An antibody Fv against a phage protein from Enterobacterales

The starting design is an antibody Fv that sits across a largely helical surface of an Enterobacterales phage protein. All structures and effects on binding described here are computed predictions, not laboratory measurements.

Target: MGEIKTKRESRRLSSTLIDTGLELVAKRSEIEGVSKDTAKRHAAAIRGVVHALGGTRSRVIKPGSWVALYARSDSTSTVISNMKFAAVIFEWAGCQQYEDSKFYSDIAIAIRTALAVRG

Starting design: VH: EVQLQQSGAELVRPGASVKLSCKASGYTSTHLFIHWVKQTPVHGLEWIGAINLGSGRTVYNQKFKGKATLTADISSTTAYMELRSLTSEDSAVYFCISVTLGTIKYYWGQGTTLTVSS VL: DIVMTQSPSSLAVSAGEKVTLSCKSSQSLESSYYPRSLLAWYQQKPGLSPTLLIYWGSKRVSGVPDRFTGSGSGTDFTLTITSVQAEDLAVYYCKQYYDRHTFGGGTKLEIK

Predicted starting complex, target first:
Amino acid sequence: MGEIKTKRESRRLSSTLIDTGLELVAKRSEIEGVSKDTAKRHAAAIRGVVHALGGTRSRVIKPGSWVALYARSDSTSTVISNMKFAAVIFEWAGCQQYEDSKFYSDIAIAIRTALAVRG
Amino acid sequence: EVQLQQSGAELVRPGASVKLSCKASGYTSTHLFIHWVKQTPVHGLEWIGAINLGSGRTVYNQKFKGKATLTADISSTTAYMELRSLTSEDSAVYFCISVTLGTIKYYWGQGTTLTVSS
Amino acid sequence: DIVMTQSPSSLAVSAGEKVTLSCKSSQSLESSYYPRSLLAWYQQKPGLSPTLLIYWGSKRVSGVPDRFTGSGSGTDFTLTITSVQAEDLAVYYCKQYYDRHTFGGGTKLEIK
């Protein structure tokens, strides 16, 4: 692909999803009272795997994209762990009355499906 | 809108246990988080912990581990807090609180007064 | 546990005066992942349940008058009321939600 529009759109989605995911972590602290170490771990996980995955809305909801992510990683166990922690936040958001709750649920399902493929 | 109805005032003896309830209405229980807060004149507000009505998952203030147990009954959309081994230090008003997502909104119950008296 | 210390414990002012309420945390409330402070302010009028005024350190809840201003960062936070009115008689609490939840001891505001 290489079209400037497509590339710019993909980068905006990834950056927006990271920002939204980190806000969801902060909102979960307000709503559920999680510890700071738990929140930091989820934030780091979201930042790491969403940045590394990149891509479009359709890519992040496909299990194959997440399989490809951990398959190409030099540190597979770290990527798998980050995927597990990131899925927690997107599952949580998918159960809420947010705009885009279905999108977050679809991301979580894609991640969980990709994790199941490995095992 | 979410409404929280707490159980009535309790007068109990030291050493006993009590189970306070908080019934939620006007919202689906699968997405409702209930916090419990203790209020005394000396300490003001103290956060006890929270429970997800749908999953039963809990988080506690370390100070209240062993004292308070939070449970939920999703079919009746009711959260419970059991306080055990009661002493006069447990005499307080106890609030339950729900928090919604999106625009963060707090809905407070009316409070339950607990008096522990010998 | 993060300890929240509020000062003064009480004060009395005349209507129309500006008041400044202090809240200090034992640890920074600035996370590495979100640019807002994880701090809230609550108002409890006599005989009523507390209500949320401010979250994210400085964000007013919809419907809260703009005379209420939350400010500060790190470990030092301030609630300012620029023209106190009789209806502002209350106890004011801060709460951190960076590491579980912890309330401050409260500040009682009286109107002379």

Binder residues carry H: or L: for the heavy or light chain, and target residues have no prefix. Numbering is sequential along each chain.

On the heavy side, H:F33, H:V99 and H:L101 gather around I31. On the light side, L:Y33 lies against two helices, while CDR-L3 follows the stretch from S29 to K36, making hydrogen bonds to its backbone.

Design 1. We begin with L:R100Y, which is predicted to enhance binding. The arginine, in CDR-L3, rests against S35 and shares a backbone hydrogen bond with V34. Tyrosine keeps both and adds packing against G33 and V34, probably because a flat ring covers this loop better than a flexible, charged chain. The replacement is carried forward.

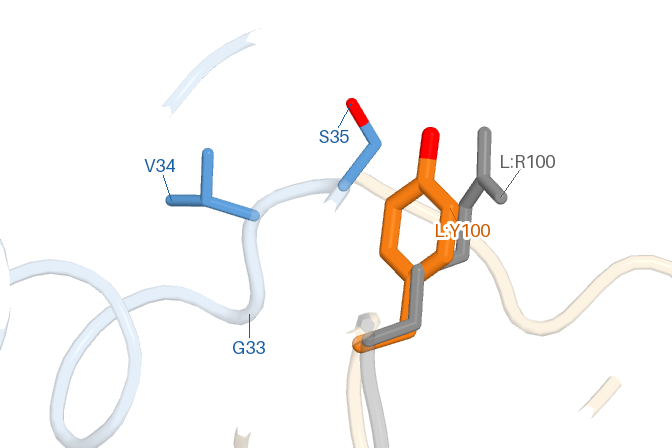
L:R100Y beside G33, V34 and S35, with the old side chain gray, the new one orange and target residues blue. In every panel, a dashed line is a polar contact in that particular model; the text follows the consensus of the predictions, so the two can differ.

Design 2. The L:Y97F variant is modelled to engage the target about as strongly as the running best. Either ring at this CDR-L3 position lies against S29 and E30, so the hydroxyl seems dispensable. L:H101 picks up a contact with G33 to no evident benefit, and tyrosine stays.

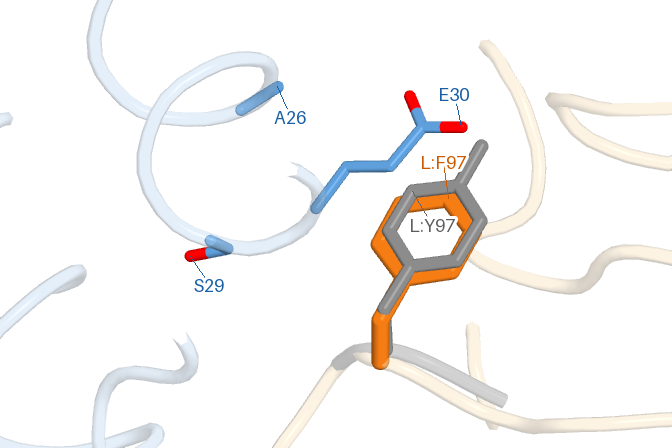
L:Y97F with target residues A26, S29 and E30.

Design 3. For L:Y98F with L:Y100D, the predicted change in binding is a large decrease. In the running best, L:Y98 touches K36 and L:Y100 covers G33 through S35. The variant cannot be placed reliably, so its contacts are unknown. Exchanging a ring for a short carboxylate looks the harsher change, but the two effects cannot be separated.

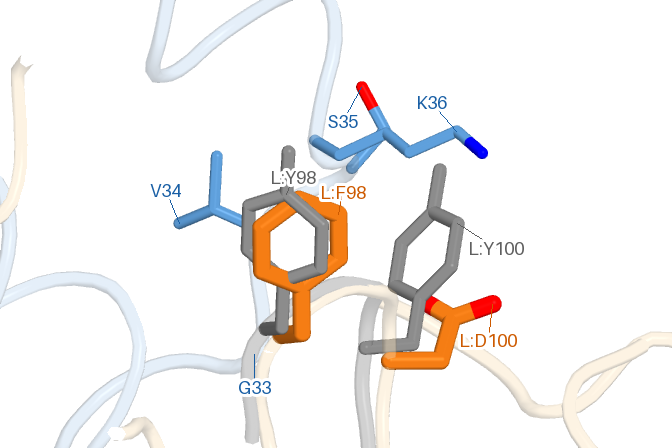
L:Y98F and L:Y100D laid onto the earlier design's pose, with G33, V34, S35 and K36.

Design 4. When H:S55F and L:L38F are introduced, the predicted complex is tighter. In CDR-H2, a serine with no lasting contact becomes a ring against C95. In CDR-L1, a leucine that only grazes A26 becomes a ring against A26 and S29. Elsewhere, H:F33 gains W92 and Q96, L:W56 trades K27 for A26, and L:Y100 loses G33. The larger side chains plausibly fill spare room, though either could account for the gain. Both enter the running best.

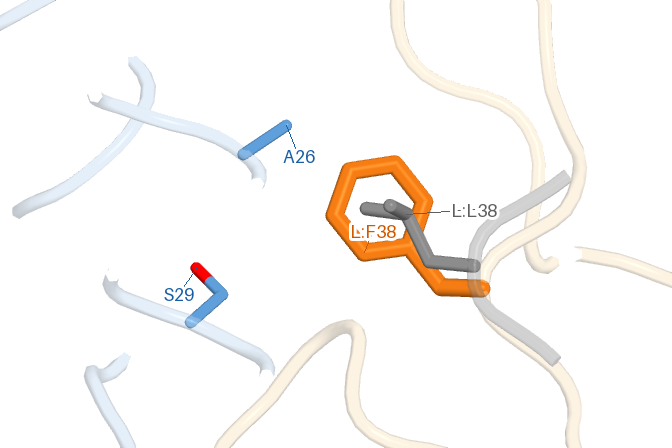
L:L38F with target residues A26 and S29.

Design 5. H:H31S leaves predicted binding roughly flat against the running best. The CDR-H1 histidine leans on C95 and hydrogen-bonds to its backbone, whereas serine touches Q96 instead. Either the new contact compensates or the old ones are worth little. Histidine is retained.

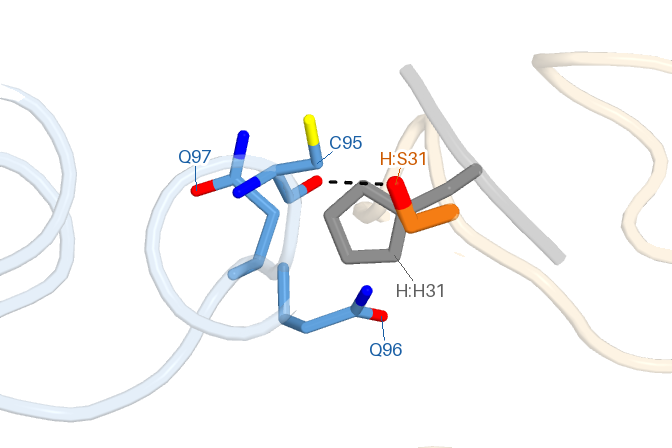
H:H31S with target residues C95, Q96 and Q97.

Design 6. The form combining H:H31S and L:Y97F is expected to perform on a par with the running best. Serine again exchanges C95 for Q96, and phenylalanine keeps the tyrosine's contact with E30. Replacements that are neutral separately show no sign of cooperating, and neither is kept.

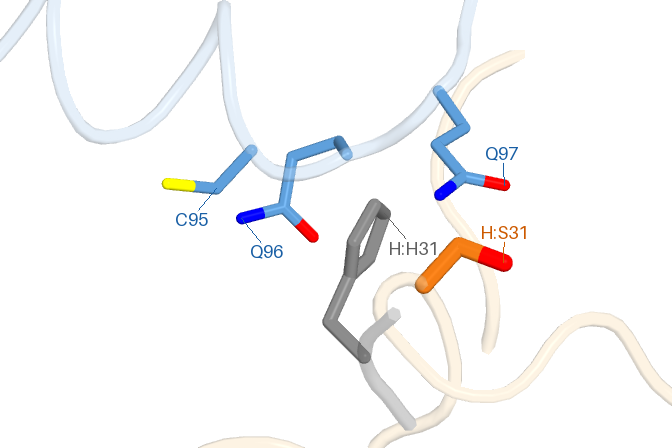
The H:H31S site, showing C95, Q96 and Q97.

Design 7. Next come L:S32D and L:D99N, which are predicted to reduce binding sharply. Beforehand, the backbone of L:S32 in CDR-L1 hydrogen-bonds to R47, and L:D99 in CDR-L3 sits against K36 and bonds to its backbone. Neither new residue holds a steady contact, the pose shifts, and H:H31 loses its bond to C95. Removing a negative charge near K36 may matter, but L:S32D could equally be responsible.

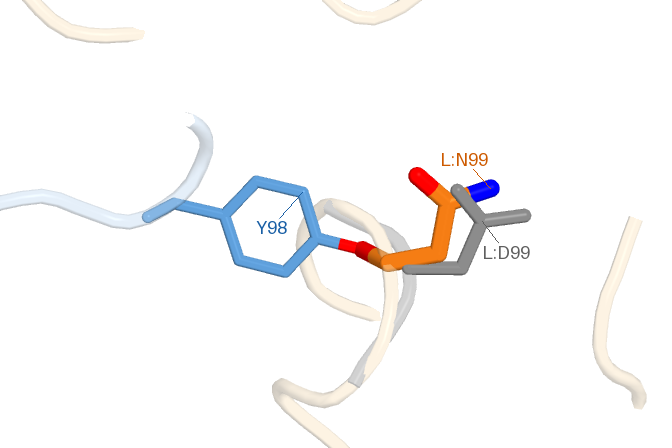
L:D99N near the target's Y98, with the old binder laid onto the new pose.

Design 8. The variant with L:F38N and L:Y97T is modelled to engage the target far less strongly than the running best. The original rings cover A26, S29 and E30, while the smaller, polar side chains find no stable partner. The binder shifts, H:F33 lets go of W92 and Q96, and L:W56 loses E30. Bulk against this helix, at one or both positions, probably helps seat the Fv.

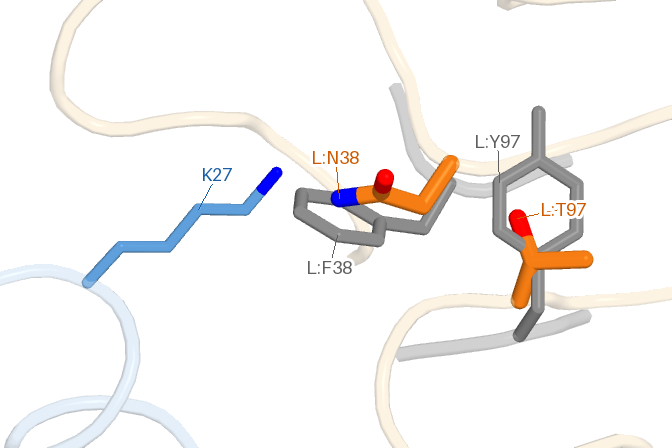
L:F38N and L:Y97T near K27, with the old binder laid onto the new pose.

Design 9. For H:T28P with L:Y100R, the computed change in binding is a steep decrease. H:T28 in CDR-H1 has no regular contact, L:Y100 lies along V34 and S35, and the variant has no trustworthy pose. Losing the ring probably costs something, but the starting design docks with arginine there, so contacts do not fully explain the drop. Proline may also disturb CDR-H1.

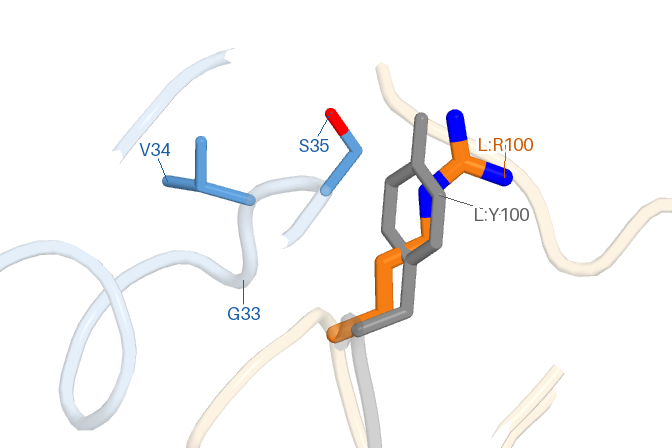
L:Y100R laid onto the earlier design's pose, with G33, V34 and S35.

Design 10. When L:Y33E is introduced, the predicted complex is much weaker. This CDR-L1 tyrosine nestles among L22, V25, A26, A39, K40 and A43, and with glutamate no convincing pose emerges. The patch is largely nonpolar, so the likely penalty is lost ring packing plus the cost of burying a charge.

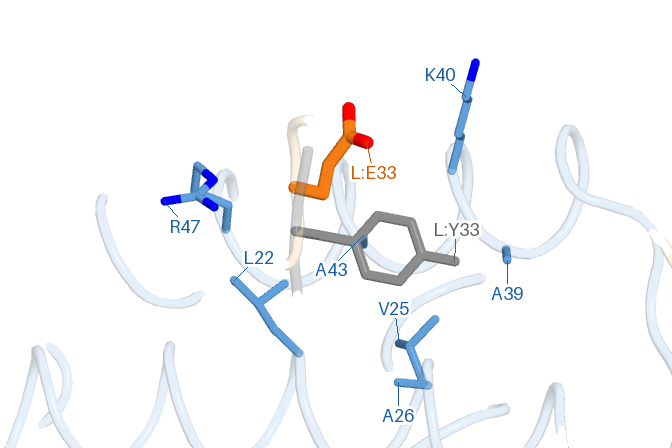
L:Y33E with L22, V25, A26, A39, K40, A43 and R47.

Design 11. L:Y98F with L:H101L sends predicted binding far below the running best. Before the change, L:Y98 touches K36 and L:H101 hydrogen-bonds to the backbone of S29 and E30; afterwards, the binder's placement is uncertain. Leucine's side chain cannot make those bonds, a plausible cause. However, L:Y98F also appears in design 3 and is never tested alone, so it cannot be cleared.

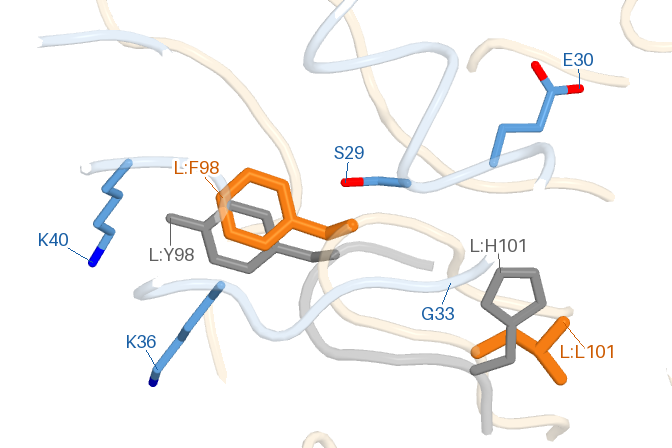
L:Y98F and L:H101L laid onto the earlier design's pose, with S29, E30, G33, K36 and K40.

Design 12. The L:Y97F form, now made alone on design 4, is expected to perform about as well as the running best. The ring still meets E30. H:H31 loses its hydrogen bond to C95 without apparent cost, consistent with that bond contributing little. The running best is unchanged.

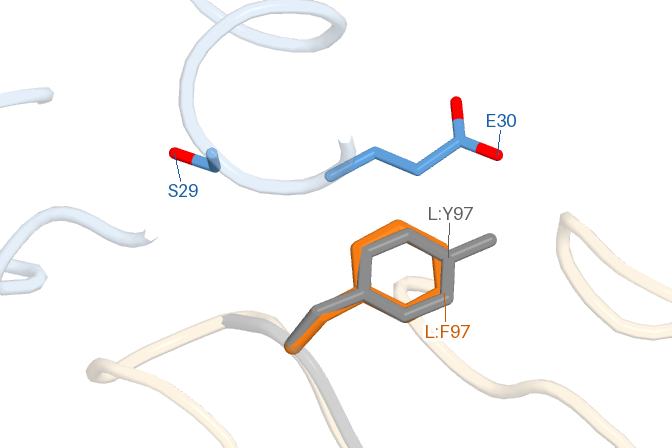
L:Y97F with target residues S29 and E30.

Design 13. We turn to H:F33N with L:Y33A, a pair predicted to reduce binding greatly. H:F33 in CDR-H1 normally contacts I31, E32, W92 and Q96, while L:Y33 fills its patch between the helices. With both rings gone, no dependable pose remains. Lost nonpolar packing is the likely reason, though each chain's share is unknown.

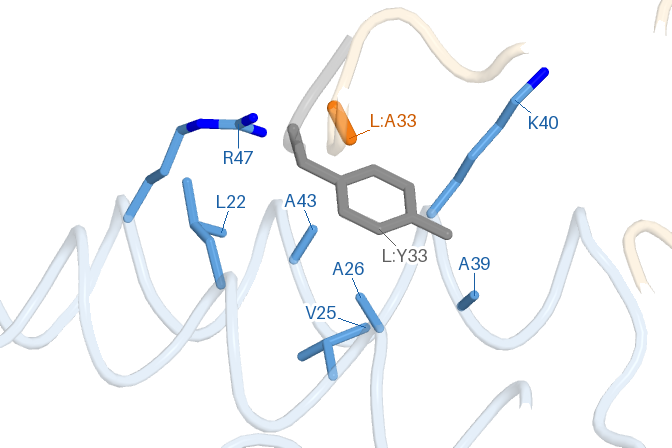
L:Y33A with L22, V25, A26, A39, K40, A43 and R47.

Design 14. The variant with L:Y33D and L:Y97V is modelled to engage the target much less strongly than the running best. Aspartate keeps A43 and gains a salt bridge and a backbone hydrogen bond to R47, but gives up L22, V25, A26, A39 and K40. Valine still touches E30, while L:W56 loses A26. The salt bridge apparently cannot make up for the lost packing, although valine may contribute to the drop.

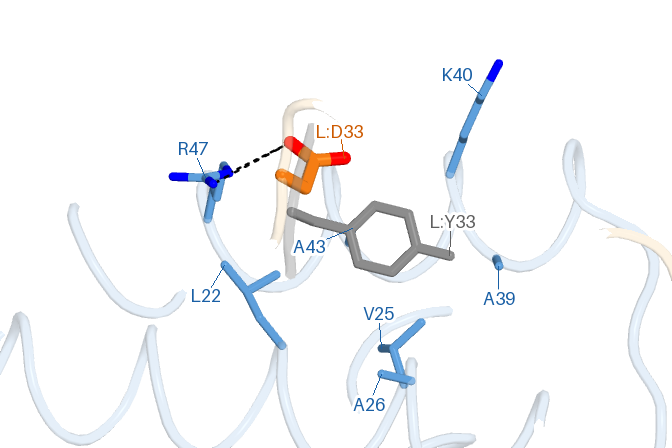
L:Y33D with L22, V25, A26, A39, K40, A43 and R47.

The best overall is design 4, carrying H:S55F, L:L38F and L:R100Y. It is predicted to bind far better than the start, and its interface is modelled with confidence.

Final design: VH: EVQLQQSGAELVRPGASVKLSCKASGYTSTHLFIHWVKQTPVHGLEWIGAINLGFGRTVYNQKFKGKATLTADISSTTAYMELRSLTSEDSAVYFCISVTLGTIKYYWGQGTTLTVSS VL: DIVMTQSPSSLAVSAGEKVTLSCKSSQSLESSYYPRSFLAWYQQKPGLSPTLLIYWGSKRVSGVPDRFTGSGSGTDFTLTITSVQAEDLAVYYCKQYYDYHTFGGGTKLEIK

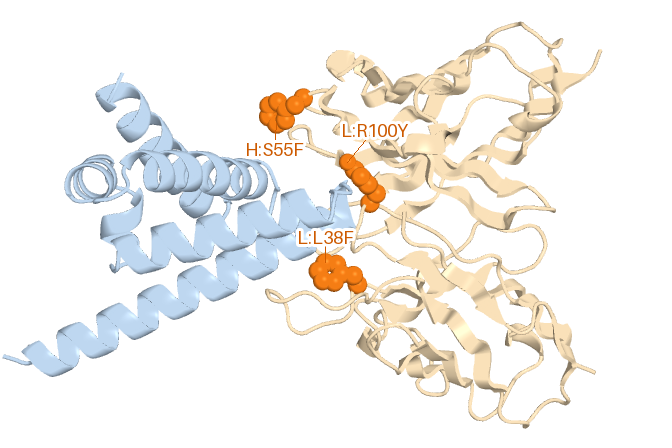
The final complex, with the target pale blue, the binder pale orange and the side chains from H:S55F, L:L38F and L:R100Y as orange spheres.

Against this target, the predictions favor aromatic rings laid over small residues and backbone. The clearest cases are L:Y33 on the nonpolar patch between the helices and L:Y100 along V34 and S35. L:F38 against A26 and S29 and H:F55 against C95 are supported as a pair. L:97 accepts tyrosine or phenylalanine, and H:31 accepts histidine or serine.

Paired replacements argue, less directly, for keeping the H:F33 ring beside I31 and W92, L:Y98 beside K36, and the hydrogen bonds of L:S32, L:D99 and L:H101. The changes to avoid, on these predictions, are shrinking the interface rings and putting an acidic side chain at L:33, even with K40 and R47 close by.